# Mutating an antibody Fv against a Spirochaetota anti-sigma factor antagonist

A methionine in a short loop between helices marks this site on an anti-sigma factor antagonist from Spirochaetota. Around it lies a largely hydrophobic surface, bordered by serines and charged residues. The binder is an antibody Fv. None of the designs was made or assayed, so structures and outcomes alike are computed.

Target sequence: MDLVIEEKNGEGCDIVALSGRLNGASAPEFKQRIRQIVEGGKSRLILDMAGVSFIDSSGLSALISGLKATREAGGFLRLASLGSQVAAVIKLMMLDRVFDVYADVTAAMP

Starting design: VH: EVQLVESGGGLVQPGGSLRLSCAASGFTSDFSVWHWVRQAPGKGLEWVAVIRPVVDLIAYADSVKGRFTISADTSKNTAYLQMNSLRAEDTAVYYCARLETGIGGIKQYWGQGTLVTVSS VL: DIQMTQSPSSLSASVGDRVTITCRASQDIEKYLAWYQQKPGKAPKLLIYSANNLASGVPSRFSGSGSGTDFTLTISSLQPEDFATYYCQQYYSPPGTFGQGTKVEIK

Binder residues carry the prefix VH or VL, and all others belong to the target. Numbering is sequential along each chain and follows no antibody scheme.

In the starting model, CDR-H3 lies against D56, S57, V89, L92 and M93. CDR-H1 also reaches S57 and M93, CDR-H2 covers M94 and V98, and VL tyrosines gather around K91 and L92. Each variant is made from the running best, initially the starting design, and compared with it.

## VL Y92F

VL Y92, in CDR-L3, hydrogen bonds to K91 through its backbone, and phenylalanine removes its hydroxyl. Predicted binding is essentially unchanged, and the mutation is not kept. The bond to K91 persists, as expected for a contact made by the main chain.

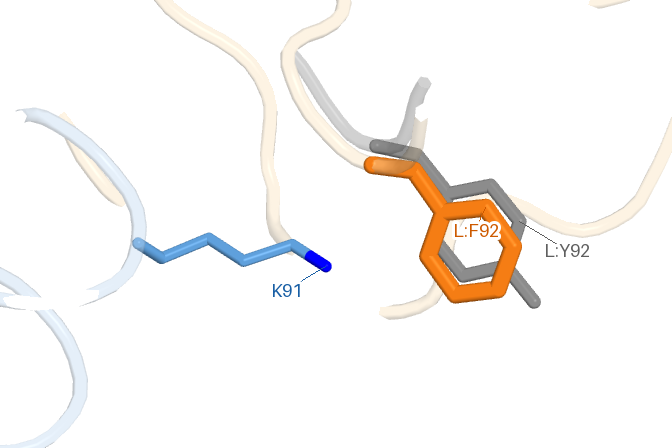
VL Y92F beside K91, with the old side chain in gray, the new one in orange and the target in blue. Only one of the repeated predictions is pictured each time, with dashes for its possible hydrogen bonds; only those that persist from model to model count as bonds in the text.

## VH L57M

Methionine, longer and more flexible, replaces VH L57, which rests against M94 from CDR-H2. The variant ranks about level with the running best, so leucine stays. The methionine lies against R97 and V98, while VH R52 picks up contact with M94. These exchanges may roughly cancel.

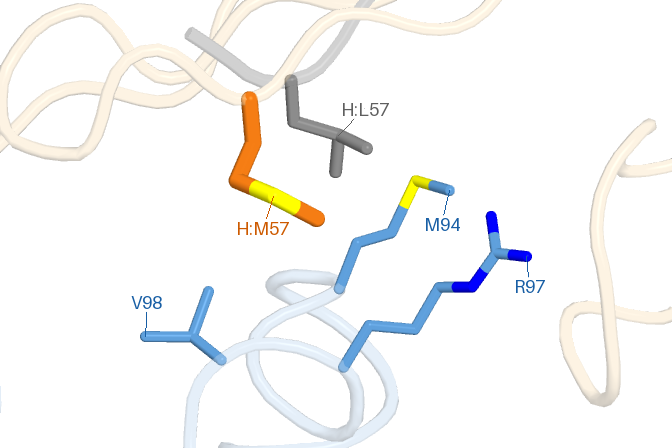
VH L57M with target residues M94, R97 and V98.

## VL Y92S

Serine removes the whole ring from VL Y92, whose backbone bonds to K91. The modelled interaction is about as strong as before, and the starting design stands. The backbone bond again survives. Since tyrosine, phenylalanine and serine fare alike, this side chain probably contributes little.

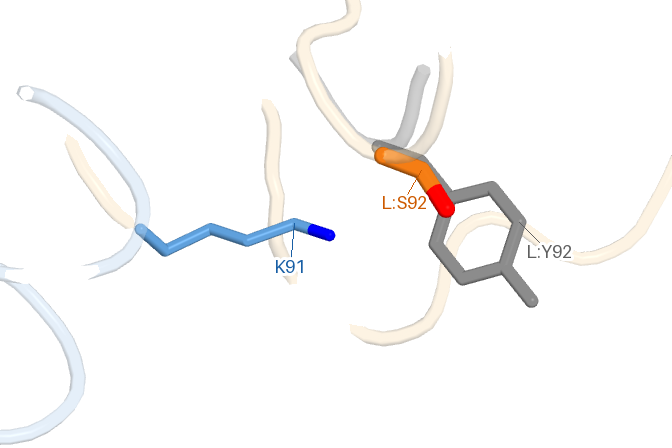
VL Y92S with target residue K91.

## VH T101V

VH T101, in CDR-H3, sits against D56 and V89 and hydrogen bonds to S57, including its backbone. Valine keeps the branched shape but exchanges the hydroxyl for a methyl group. Predicted binding is greatly improved, and this variant becomes the running best.

The valine still contacts D56 and V89, and its main chain bonds to that of S57. VH I106 loses contact with V89. A nonpolar side chain plausibly suits the surroundings of V89 better, avoiding the cost of stripping water from a hydroxyl while the backbone supplies the polar link.

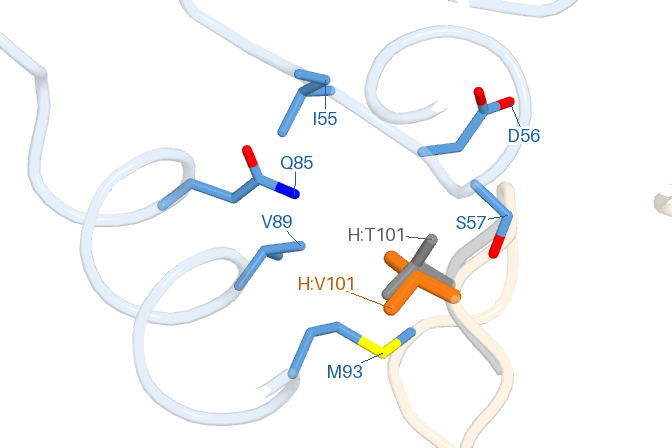
VH T101V among target residues I55, D56, S57, Q85, V89 and M93.

## VH Q108D

Aspartate places a negative charge at VH Q108, a CDR-H3 residue with no consistent target contact. The mutation is computed to be favorable and is carried forward.

The aspartate does not engage the target either. Elsewhere, hydrogen bonds form from VH D30 to S61 and from VH E100 to S57, while those from VH R52 to the M94 backbone and from the VH V54 backbone to K68 disappear. The effect seems indirect, perhaps a change in how the loops settle.

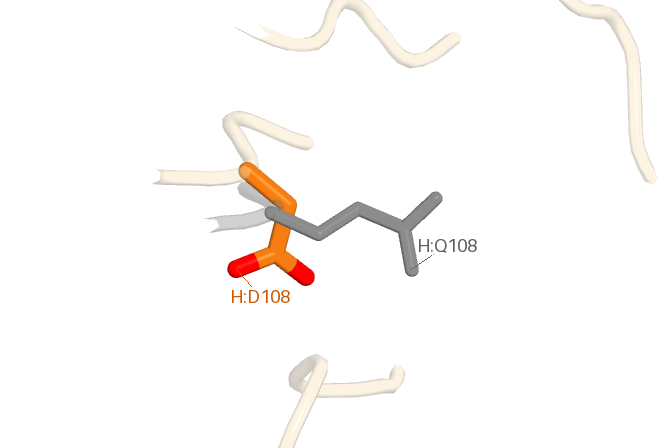
VH Q108D, with no target residue near enough to be drawn.

## VH I106L

VH I106, in CDR-H3, leans on L92. Leucine has the same size but branches one carbon farther from the backbone. The variant ranks far lower and is discarded.

Leucine still meets L92, VH V101 gains contact with F54, and VH L57 loses V98. These shifts do not readily explain so large a drop. Branching next to the backbone may help isoleucine hold the loop in shape.

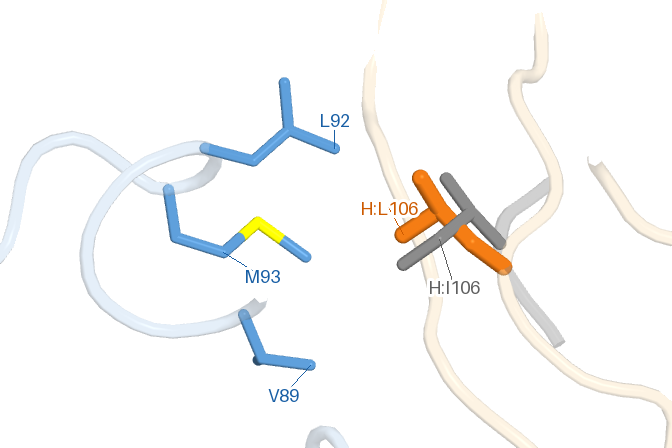
VH I106L with target residues V89, L92 and M93.

## VH F31D and VH I103P

VH F31, in CDR-H1, spreads across S57, L60, S61, I64, M93 and L95, whereas VH I103, in CDR-H3, only grazes F54. They become aspartate and proline, respectively. By the model, this variant is more likely to bind, and both mutations enter the running best.

The aspartate just brushes S61 and I64, and the proline remains at the fringe of F54. VH R52 gains a hydrogen bond to the M93 backbone and VH V101 settles against M93, while VH V54 leaves I64. Removing the ring may let other residues close around M93, and proline may stiffen CDR-H3, but neither mutation can be credited alone.

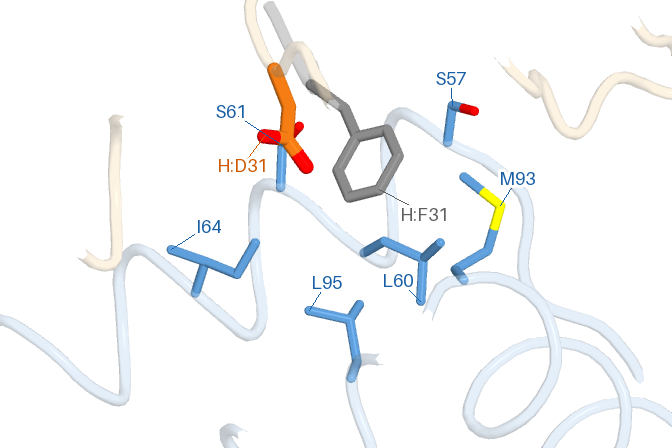
VH F31D with target residues S57, L60, S61, I64, M93 and L95.

## VL Y32Q and VL S50V

Glutamine replaces VL Y32, which lies along K91 from CDR-L1, and valine replaces VL S50, which scarcely reaches A88 from CDR-L2. The modelled interaction gets weaker, so neither is retained. Glutamine still contacts K91, and valine now rests on A88. An aromatic face may suit the lysine better than an amide does, although the valine could also be responsible.

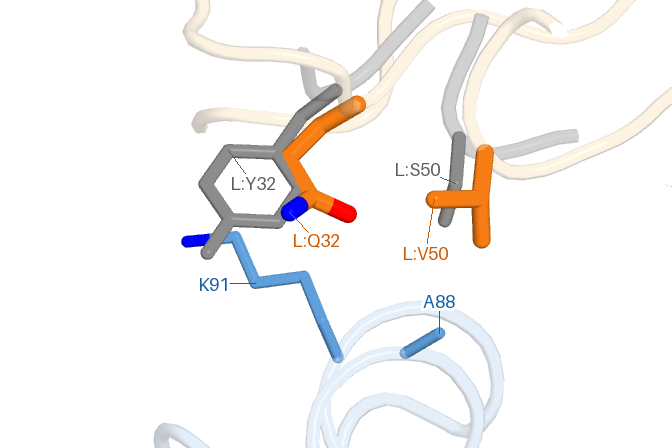
VL Y32Q and VL S50V with target residues A88 and K91.

## VL Y91L

VL Y91, in CDR-L3, presses against K91 and L92. With leucine in its place, predicted binding is reduced, and the tyrosine stays. Leucine makes only glancing contact with either residue, suggesting that hydrophobicity is insufficient here without the reach and flat surface of the ring.

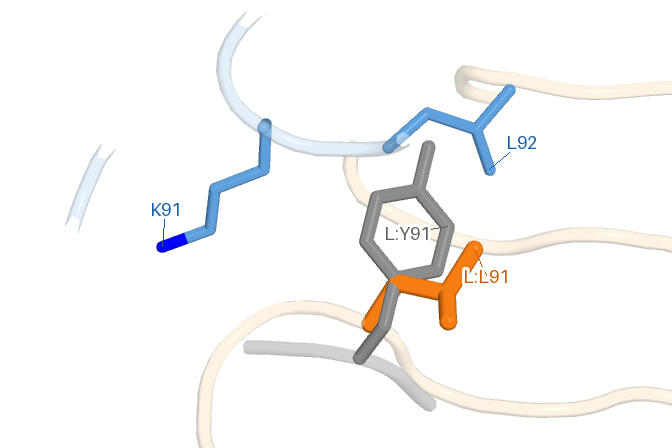
VL Y91L with target residues K91 and L92.

## VH R52N and VH L57A

Both mutations shorten CDR-H2 side chains. VH R52 hydrogen bonds to the M93 backbone and lies against L95, while VH L57 covers M94 and R97. The pair is computed to be strongly unfavorable and is dropped.

Asparagine hardly reaches M93 and L95, and alanine has no lasting target contact. The bond from VH E100 to S57 and the contact of VH V101 with M93 also vanish. Uncovering so much of this region probably causes the loss, but the share of each mutation is unknown.

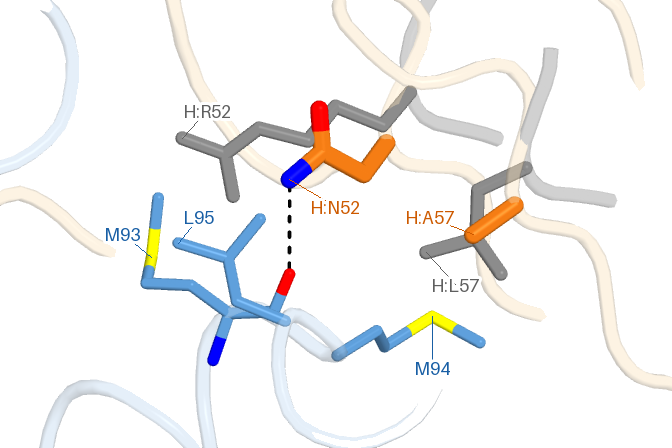
VH R52N and VH L57A near M93, M94 and L95, with the old binder superimposed on the new pose.

## VL P95S

VL P95, in CDR-L3, makes no regular contact with the target, and serine relaxes its backbone constraint. The ranking is about the same, and proline is retained. Serine also stays off the target, while VH V33 gains M94 and VH L57 loses R97. The loop apparently tolerates the added freedom.

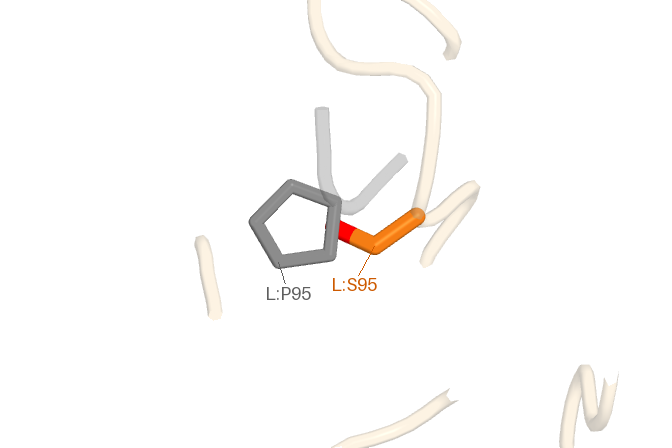
VL P95S, with no target residue within drawing distance.

## VH S32Y

Tyrosine adds a large ring at VH S32, a CDR-H1 position without a stable target partner. The mutation is computed to be roughly neutral and is not adopted. The ring finds no partner either, so its bulk probably adds no useful surface. The bond from VH E100 to S57 is lost without evident cost.

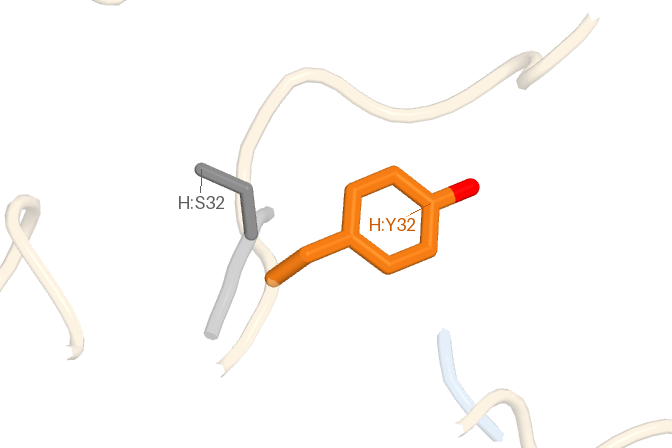
VH S32Y, with no target residue close enough to appear.

## VH R52L

Leucine removes the charge of VH R52, which bonds to the M93 backbone and contacts L95. Predicted binding is about unchanged, and the running best keeps arginine.

Leucine loses the bond and only skims L95. VH D31 now contacts and hydrogen bonds to S61, and VH V54 replaces VH V55 against I64. The links from VH L57 to R97 and from VH E100 to S57 disappear. The arginine thus seems replaceable, possibly because neighboring residues compensate.

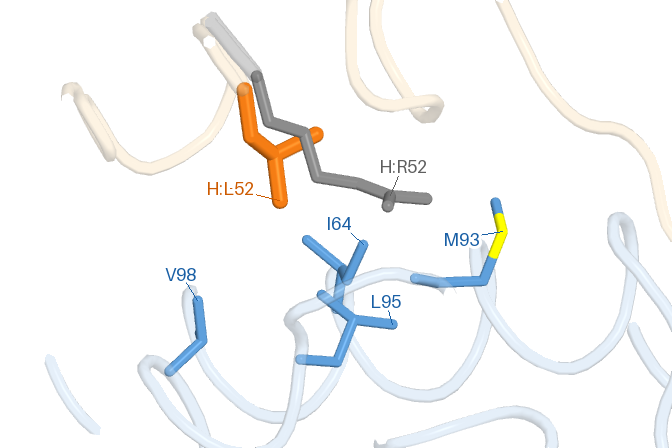
VH R52L with target residues I64, M93, L95 and V98.

## VH H35R and VL Y49F

VH H35, in CDR-H1, lightly touches M94 and becomes arginine. VL Y49, a framework residue against L92, becomes phenylalanine. This variant ranks lower and is set aside.

Phenylalanine preserves the L92 contact, whereas arginine has no steady partner on the target. VH V33 gains M94, VH L57 loses R97, and VH E100 loses its bond to S57. A long, charged side chain may fit poorly beneath a hydrophobic interface, though a cost from the missing hydroxyl cannot be excluded.

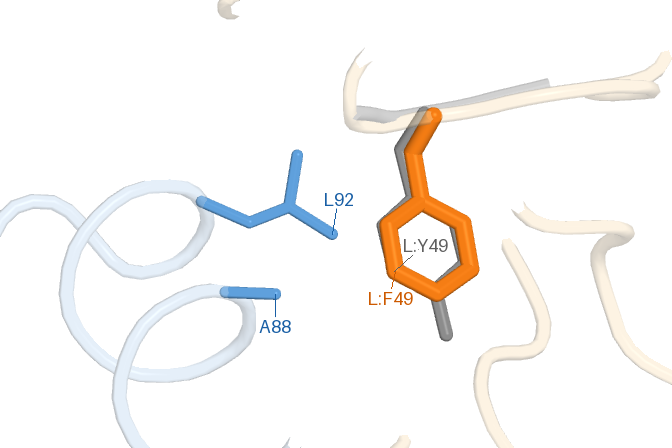
VL Y49F with target residues A88 and L92.

## VH D31L

VH D31 makes only faint contact with S61 and I64, and leucine returns a hydrophobic side chain to this position. The modelled interaction gets weaker, so aspartate remains.

Leucine does fit against S57, L60 and M93, much as the original phenylalanine does, so added contact does not account for the result. Both hydrophobic residues belong to designs that rank below the one with aspartate, which suggests that a small polar or acidic residue suits this position better.

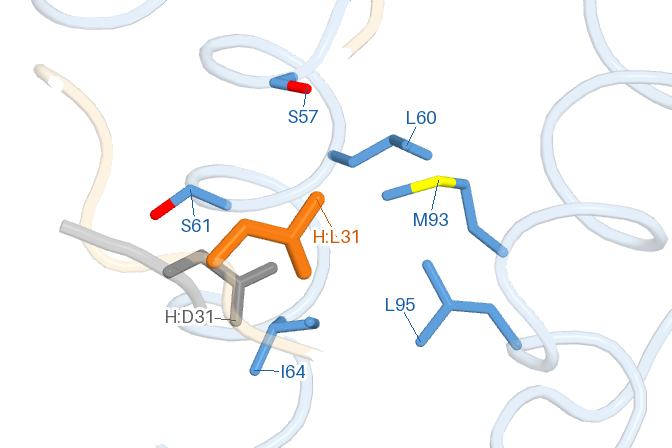
VH D31L with target residues S57, L60, S61, I64, M93 and L95.

## VL Y91R

Arginine replaces the ring of VL Y91, which rests on K91 and L92. The variant is less likely to bind, by the model, and is not kept. Arginine contacts L92 and hydrogen bonds to its backbone, but gives up K91. As with leucine, losing the ring against the lysine is a likely cost, and repulsion between positive charges may add to it.

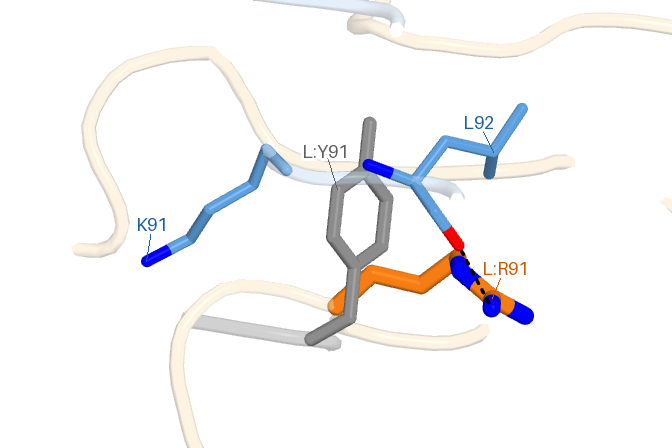
VL Y91R with target residues K91 and L92.

## The final design and what the target favors

The overall best design carries VH F31D, VH T101V, VH I103P and VH Q108D, with VL unchanged. It ranks far higher than the start, and its interface is predicted with confidence.

Final design: VH: EVQLVESGGGLVQPGGSLRLSCAASGFTSDDSVWHWVRQAPGKGLEWVAVIRPVVDLIAYADSVKGRFTISADTSKNTAYLQMNSLRAEDTAVYYCARLEVGPGGIKDYWGQGTLVTVSS VL: DIQMTQSPSSLSASVGDRVTITCRASQDIEKYLAWYQQKPGKAPKLLIYSANNLASGVPSRFSGSGSGTDFTLTISSLQPEDFATYYCQQYYSPPGTFGQGTKVEIK

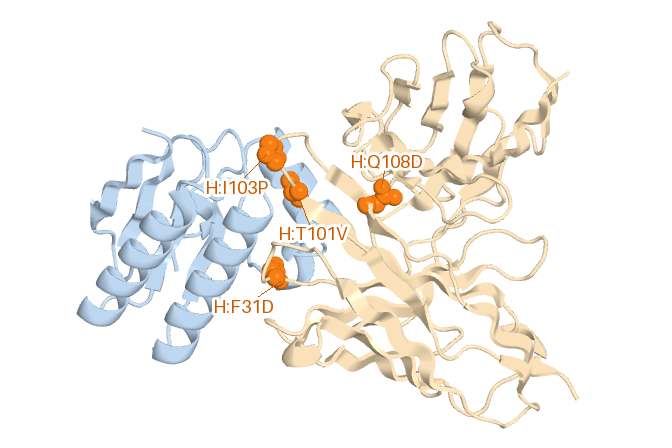
The final complex, with the target in pale blue, the binder in pale orange and side chains that differ from the start as orange spheres.

The predictions favor aliphatic CDR-H3 side chains over V89, L92 and M93, supplied by VH L99, VH V101 and VH I106, with backbone hydrogen bonding to S57. Valine is much preferred to threonine at VH 101, and isoleucine to leucine at VH 106. Beside K91 and L92, the model favors tyrosine at VL 91 and possibly at VL 32, whereas VL 92 works through its backbone and accepts varied side chains.

In CDR-H2, the predictions favor side chains long enough to cover the stretch from M93 to V98: arginine or leucine at VH 52, and leucine or methionine at VH 57. At the margins, they favor aspartate at VH 108, and aspartate at VH 31 accompanied by proline at VH 103.

The model argues against shortening VH 52 and VH 57 together, replacing the VL Y91 ring with leucine or arginine, and combining VH H35R with VL Y49F or VL Y32Q with VL S50V. It also disfavors leucine at VH 31, where a side chain that touches more of the target gives weaker predicted binding.